Our starting design is a 115-residue nanobody that sits against a helical face of PhoU, the phosphate-specific transport system accessory protein from Pseudomonadota. Every structure and binding effect here is a computed estimate, untested by experiment.

Here is the target: MNQADKPRVHISAQFNTELEGVRNDLMTMGGLVESQIEHAIEAALDGDSLRAEMAIELDVEVNDLERSIDEQCTRILVLRQPAAGDLRLVLATIKVTNDLERIGDEAVKIGRQAIELAEGGALESASARVRDLAGAVNSILKDSLDSFARLEVSDAATIILRDDDIDEAYTAAKKWLTGEIQAHPETLEASLAYLGILKSLERVGDHAANIAEQVIFLTRGVDVRHLDTLAVRDLVS

And here is the starting nanobody: QLQLVESGGGLVQAGGSMRLSCAASRNIANSWMGWHRQAPGKQRELVAKILGSAERYADSVKGRFTISRDNTKNTVYLQMNSLKVEDTAVYYCAAFDFRLGIYYWGQGTQVTVSS

Modelled complex:
């Protein structure tokens, strides 16, 4: 009987435990970032500077989880030398963690704009546009994290298409704000704050699409970050 | 309503060890758990917290205190080693639900370190 096989089986069980731990921390980070965006957006809509400061302060927790996940993934790469699909999983996890940290950075920016709006005043029509875009962005972010957790490739392709709709909604909102500034120059400072919030939301949508691209990378072994949407859909069919 | 119940406090000699426990009445999704302390005449300060596998410690306790979590028991532990007189305080378990933006606090447990 070959005793070396027992250590390899034991290492494989420990490896699965380590991967599960990383997956759980990643989903916790996702929930934290979703909460951070929610607090920042509600602060902007309600003029609540204290809630905005809470969203900004939560970024410490996001950064702590990012560092913990990066350390865990690095340790796995060094100690396990994973092959093929397991390597893709670790690499995708690192990339998704980076996208989540970037989303946390955008939530901080939204929180800072919310503080400015609380001090300078709000615009109802701009608030409505923020609410609508935030709803779509929150939905795509949630679905991208669920797609990664389940490795659901068809969901990932749909998410990438929905990000195109978010980009179009942002462009329309930006055009509307430009007209608002021209017609009502006294709203300039408030309108610029709303534009910053809308731009950050568009960037959150981009990062959610990046997360969905990692699902495709995990299942097909192909980096699709530079392919157009139709090429991605053809690849996963 | 979340309830937090601390246990394990008391009197300990300087250089000694003590373990605090904090049981939560239910699982807290989307939250961190941790320990704060308040010495007489001082403001309450963070000692340690845990979110997932991420741990954070106050500088004054790094290397001496260890936070850990048992998710099956909804319990967080604080292992305190190499205790110093300045560690004397009421230690409070805390949970922060980052979805609701609400802190939950235990009633506190006294830790007294004698020289």
């Amino acid at each position: 009987m070959n005793q070396a096989d027992k250590p390899r089986v034991h290492i494989s069980a420990q490896f699965n435990t380590e991967l599960e731990g990383v997956r759980n921390d990643l989903m916790t980070m996702g929930g934290l970032v979703e909460s951070q965006i929610e607090h920042a957006i509600e602060a902007a809509l309600d003029g609540d500077s204290l809630r905005a400061e809470m969203a900004i302060e939560l970024d410490v927790e996001v950064n702590d989880l990012e560092r913990s996940i990066d350390e865990q993934c690095t340790r796995i790469l060094v100690l396990r030398q994973p092959a093929a699909g397991d390597l893709r999983l670790v690499l995708a996890t690192i990339k998704v963690t980076n996208d989540l940290e970037r989303i946390g950075d955008e939530a901080v920016k939204i929180g800072r704009q919310a503080i400015e709006l609380a001090e300078g005043g709000a615009l109802e029509s701009a608030s409505a546009r923020v609410r609508d875009l935030a709803g779509a962005v929150n939905s795509i972010l949630k679905d991208s994290l669920d797609s990664f957790a389940r490795l659901e490739v068809s969901d990932a392709a749909t998410i990438i298409l929905r990000d195109d709709d978010i980009d179009e909604a942002y462009t329309a909102a930006k055009k509307w704000l430009t007209g608002e500034i021209q017609a009502h120059p006294e709203t300039l400072e408030a309108s610029l704050a709303y534009l910053g919030i809308l731009k950050s939301l568009e960037r959150v949508g981009d990062h959610a699409a990046n997360i969905a691209e990692q699902v495709i990378f995990l299942t097909r072994g192909v980096d699709v970050r530079h392919l157009d949407t139709l090429a991605v859909r053809d690849l996963v069919s | 309503q979340l309830q937090l119940v601390e246990s394990g406090g008391g009197l300990v000699q300087a250089g000694g060890s003590m373990r605090l426990s904090c049981a939560a009445s239910r699982n807290i999704a989307n939250s961190w758990m941790g320990w704060h302390r308040q010495a007489p005449g001082k403001q309450r300060e963070l000692v340690a917290k845990i979110l997932g596998s991420a741990e954070r410690y106050a500088d004054s306790v790094k290397g001496r205190f260890t936070i850990s979590r048992d998710n099956t028991k909804n319990t967080v532990y604080l292992q305190m080693n190499s205790l110093k007189v300045e560690d004397t305080a009421v230690y409070y378990c805390a949970a922060f639900d980052f979805r609701l933006g609400i802190y939950y606090w235990g009633q506190g447990t006294q830790v007294t370190v004698s020289s």

We number each chain sequentially, without an antibody scheme. In the binder's CDR2, Lys49 and Arg56 form salt bridges with the target's Glu61 and Asp64, respectively, and Ser53 hydrogen-bonds to target Asp25. Leu51 rests on the target's Thr28 and Leu65, and Ala54 on its Asp64 and Leu65. From CDR3, Phe96 lies against the target's Met54 and Leu58, while Phe98 covers its Gly31, Leu32, Ser35 and Leu58. This design is our running best as we begin.

The first mutant, Gly52→Lys + Gly101→Arg, is predicted to weaken binding greatly. The glycines only graze the target, Gly52 at Asp25 and Gly101 at His39 and Met54. The mutant cannot be placed reliably, so we have no new contacts to read. Long, charged side chains may crowd the interface, or the loops may need glycine's flexibility, but we cannot tell which mutation is responsible.

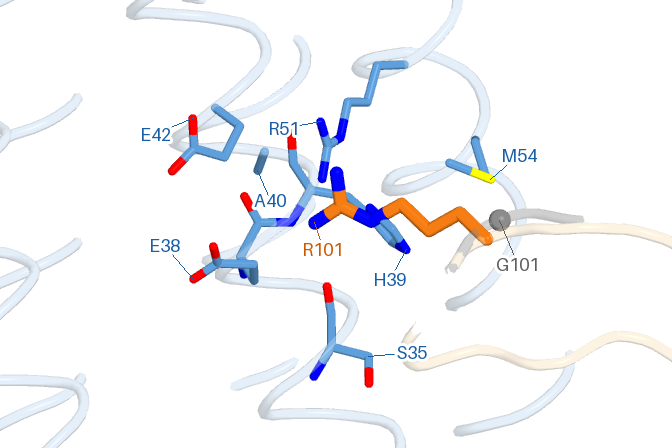
Gly101→Arg is laid onto the earlier pose near target His39, Glu42 and Met54, with the old side chain gray, the new one orange and target residues blue. Only one of the repeated predictions is pictured each time, with dashes for its possible hydrogen bonds; the text counts only contacts that most of the models share.

According to the prediction, the Phe98→Ser mutant binds far worse than the running best. Phe98 spreads its ring over the patch around target Leu32 and Leu58, and its backbone hydrogen-bonds to target His39. With serine, no dependable pose emerges. Serine could in principle make the same backbone bond, so the likely loss is the large nonpolar surface.

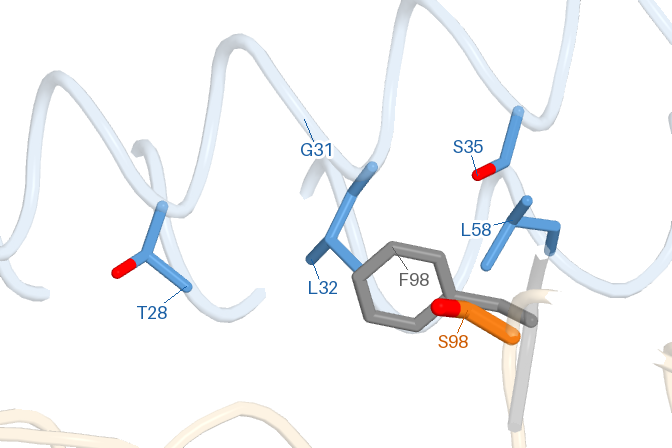
Phe98→Ser is shown with target Gly31, Leu32, Ser35 and Leu58.

Between the running best and the Ser31→Leu mutant, the better predicted binder is the mutant. Neither side chain at this CDR1 position keeps a steady contact with the target, so direct contacts do not explain it. Elsewhere, binder Lys49 adds a salt bridge to target Asp64, while binder Arg56 adds one to Glu61 and is no longer close to the target's positive Arg67. The effect may be indirect. We carry Leu31 forward.

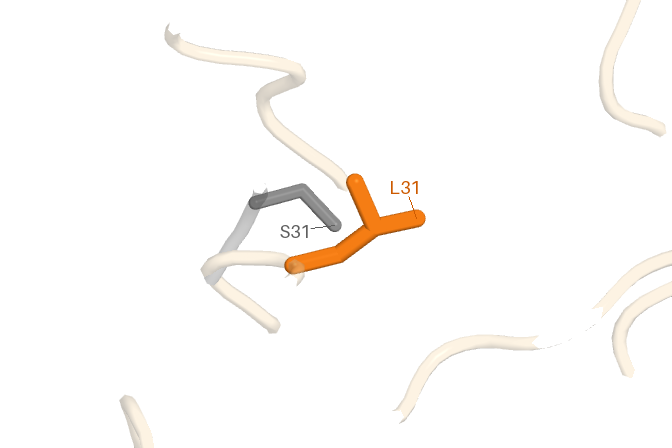
Ser31→Leu is shown with no target residue near enough to draw.

Ser53→Gln sharply weakens predicted binding. The serine holds target Asp25 through both backbone and side-chain hydrogen bonds, and the mutant has no convincing placement. Glutamine can donate hydrogen bonds too, but its polar end lies farther out, probably too far for this close approach.

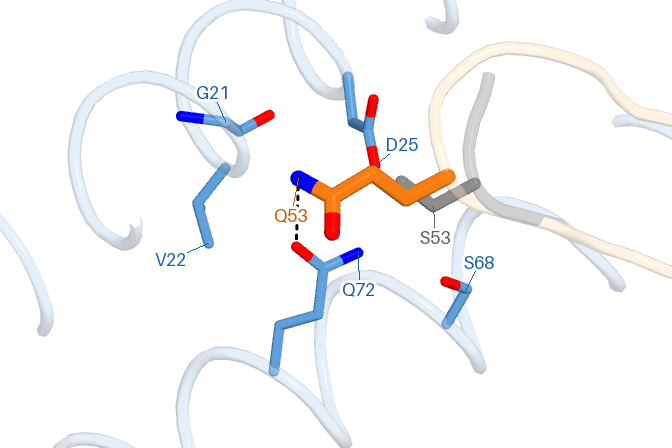
Ser53→Gln is shown beside target Asp25, Ser68 and Gln72.

Now take Phe98→Ser with Leu31 in place. This mutant is predicted to bind far worse than the running best. Once more the ring that covers target Leu32 and Leu58 is gone and the pose is uncertain. Whatever Leu31 contributes, it does not seem to compensate.

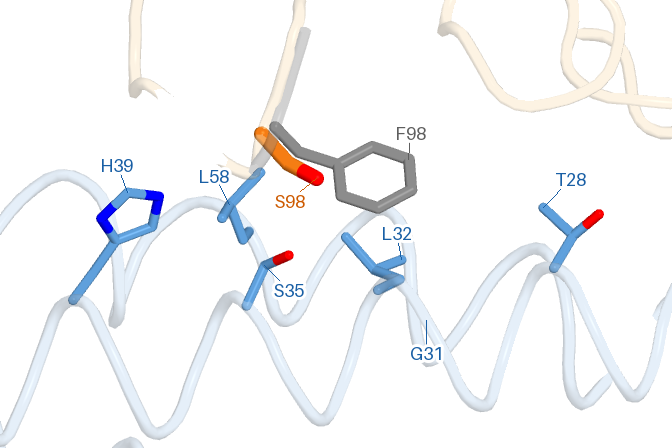
Phe98→Ser is overlaid on the earlier pose, among target Leu32, Ser35, His39 and Leu58.

Compare the Ser53→Tyr mutant with the running best, and the prediction favors the running best by a wide margin. We go from hydrogen bonds with target Asp25 to no trustworthy pose. Tyrosine keeps a hydroxyl, but at the far end of a bulky ring. Together with glutamine, it suggests that a polar side chain here also has to be short.

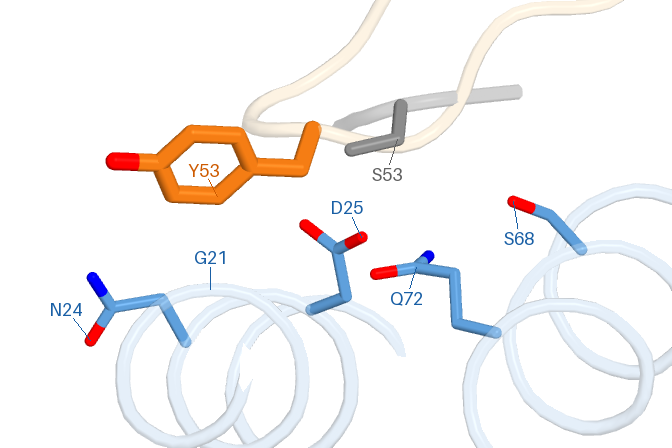
Ser53→Tyr appears with target Asn24, Asp25, Ser68 and Gln72.

Phe98→Thr is expected to weaken binding severely. Threonine offers one more methyl group than serine, yet this mutant also lacks a settled position. Presumably so small a side chain cannot span the target's Leu32 and Leu58 as the ring does.

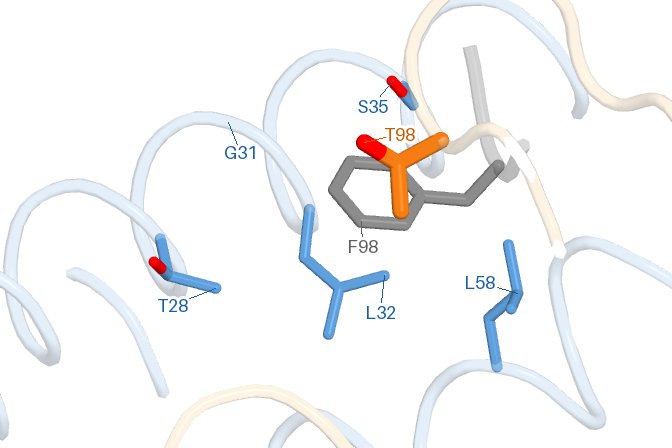
Phe98→Thr is superimposed on the earlier pose, facing target Leu32, Ser35 and Leu58.

The Phe98→Pro mutant, as modeled, binds much worse than the running best. Its placement is again unresolved. Proline is nonpolar, but it is compact, constrains the backbone and lacks an amide hydrogen. It may therefore both give up the packing and disturb the backbone bond to target His39.

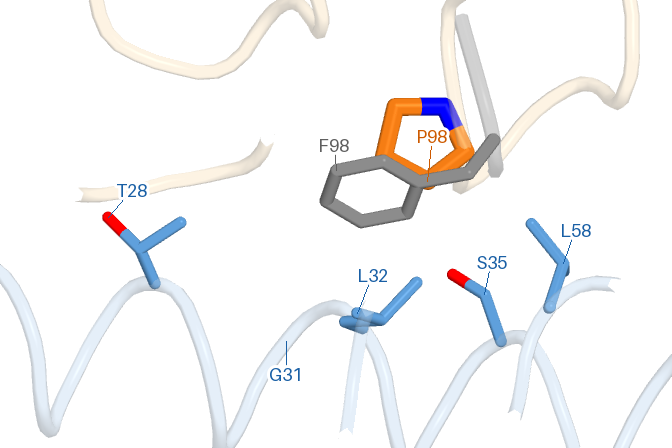
Phe98→Pro is set onto the earlier pose, near target Gly31, Leu32 and Leu58.

Of the running best and the Phe96→Leu mutant, the mutant is computed to bind better. In the running best, Phe96 presses against target Met54, whereas leucine only brushes Met54 and Leu58. Meanwhile, binder Tyr103 gains a hydrogen bond to target Glu57. Perhaps the smaller side chain lets CDR3 settle more comfortably, even with less direct packing. Leu96 joins Leu31 in the running best.

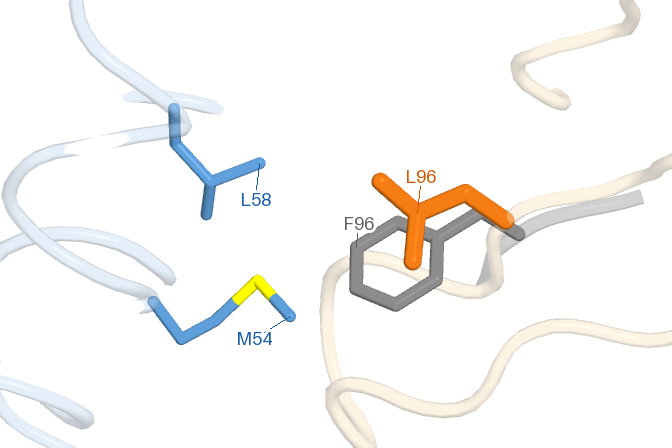
Phe96→Leu is shown next to target Met54 and Leu58.

Leu51→Asn + Phe98→His greatly weakens modeled binding. Leu51 lies on the target's Thr28 and Leu65, Phe98 on the patch around its Leu32, and the mutant finds no reliable fit. Both replacements are roughly similar in shape to the originals but more polar, which points to lost hydrophobic contact. We cannot divide the effect between them.

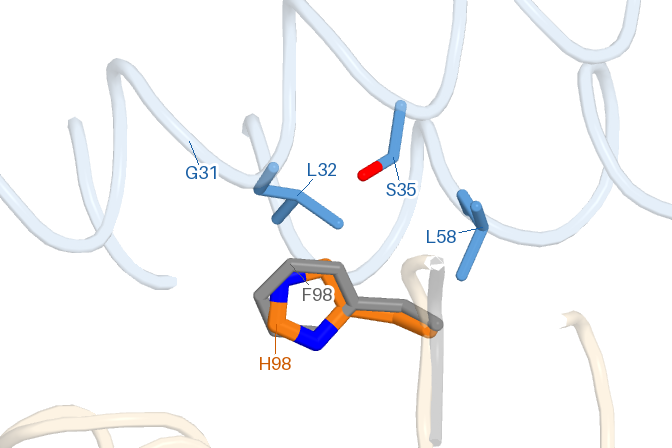
Phe98→His is placed on the earlier pose, with target Gly31, Leu32, Ser35 and Leu58.

The prediction has the Trp32→Val + Tyr103→Lys mutant binding better than the running best. Valine still rests against target Glu61, though without tryptophan's hydrogen bond. Lysine turns the hydrogen bond with target Glu57 into a salt bridge, and binder Leu96 now sits against target Met54. There are apparent costs: the extra salt bridges that came with Leu31 disappear, binder Arg56 is back near target Arg67, and binder Phe98 loses its packing on target Gly31. A positive charge plausibly suits this acidic stretch, but neither mutation is tested alone. We keep both.

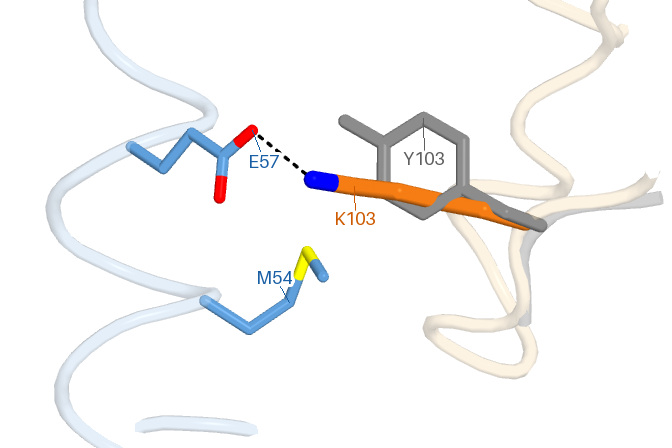
Tyr103→Lys is shown with target Met54 and Glu57.

Between the running best and the Gly52→Asn mutant, neither is clearly the better predicted binder. Where glycine just skims target Asp25, asparagine hydrogen-bonds to Asp25 and Thr28 and leans on the latter. Binder Leu51 reaches target Leu32, and binder Ser53 gains hydrogen bonds to target Ser68 and Gln72 but loses its backbone bond to Asp25. That loss, or the cost of stripping water from polar groups, may cancel the gains. We stay with Gly52.

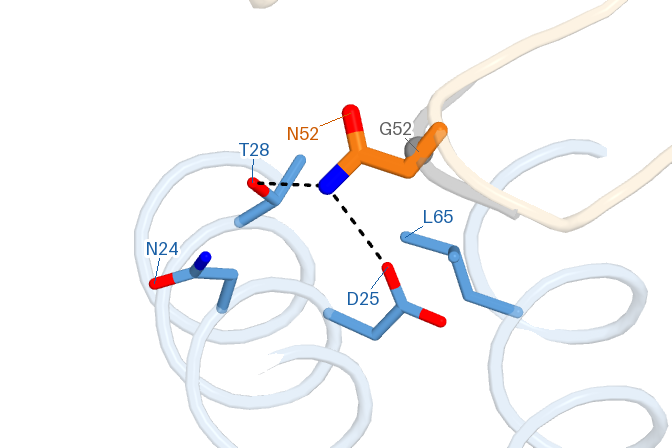
Gly52→Asn is shown among target Asn24, Asp25, Thr28 and Leu65.

Arg56→Ile + Gly101→Met weakens predicted binding. Methionine lies across the target's His39, Met54, Ala55 and Leu58, where glycine hardly makes contact. Isoleucine avoids the like charge of target Arg67 and touches Asp64, but cannot form arginine's salt bridge. Binder Lys49 picks up a bridge to Asp64, yet the binder also loses Ala54's packing on Asp64, Leu96's on Met54 and Lys103's bridge to Glu57. The new packing apparently does not repay those losses, though either mutation could be the cause. We keep neither.

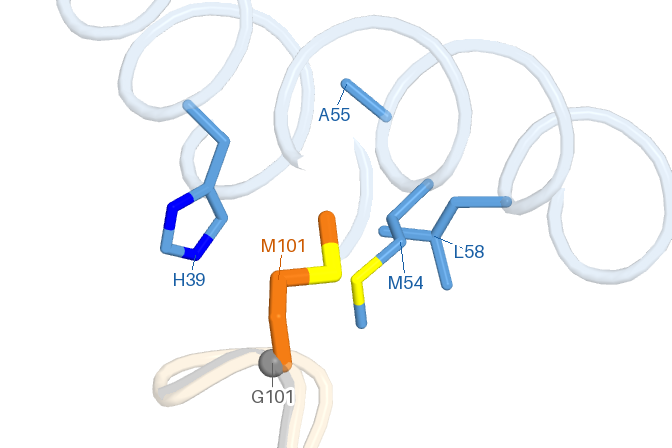
Gly101→Met is shown against target His39, Met54, Ala55 and Leu58.

By the prediction, the Leu51→Lys mutant binds far worse than the running best. Leucine fits against the target's Thr28 and Leu65, and with lysine the complex has no well-defined arrangement. Although target Glu61 is nearby, this particular spot is largely nonpolar, and burying a charge there is probably costly.

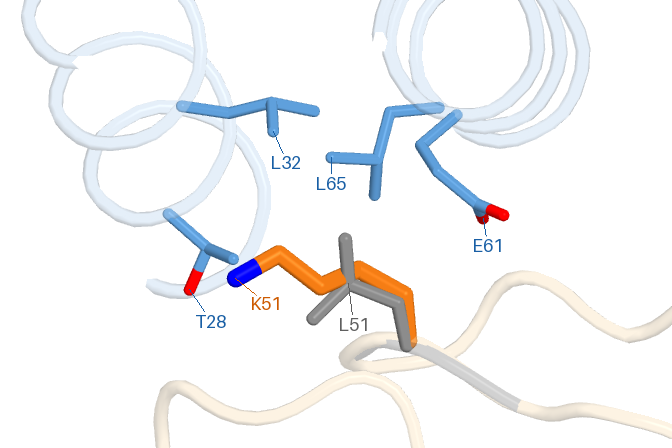
Leu51→Lys is mapped onto the earlier pose, near target Thr28, Leu32, Glu61 and Leu65.

The best design in the series therefore carries Ser31→Leu + Trp32→Val + Phe96→Leu + Tyr103→Lys. It is predicted to bind far better than the start, and its interface is modeled with confidence.

Here is its sequence: QLQLVESGGGLVQAGGSMRLSCAASRNIANLVMGWHRQAPGKQRELVAKILGSAERYADSVKGRFTISRDNTKNTVYLQMNSLKVEDTAVYYCAALDFRLGIKYWGQGTQVTVSS

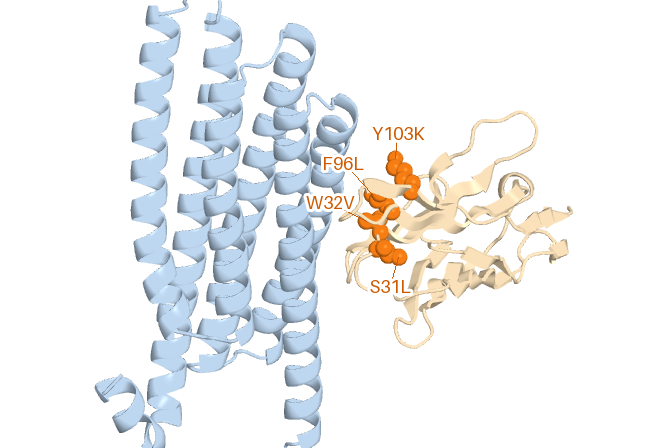
The whole final complex shows the target in pale blue and the binder in pale orange, with side chains that differ from the start as orange spheres.

So what does this target want from a binder? The predictions favor two hydrophobic anchors, Phe98 on the target's Leu32 and Leu58, and Leu51 on its Thr28 and Leu65, along with a short hydrogen-bonding side chain, Ser53, at its Asp25. Along the acidic helix, the favored design sets positive Lys103, Lys49 and Arg56 opposite the target's Glu57, Glu61 and Asp64. The predictions also prefer leucine at binder positions 31 and 96, and Val32 at least in company with Lys103.

They disfavor small or polar replacements for Phe98, lysine at binder position 51, long or bulky side chains at 53, and positive charges at 52 and 101 together. And they give no automatic reward for extra contacts, particularly when existing ones are lost in exchange.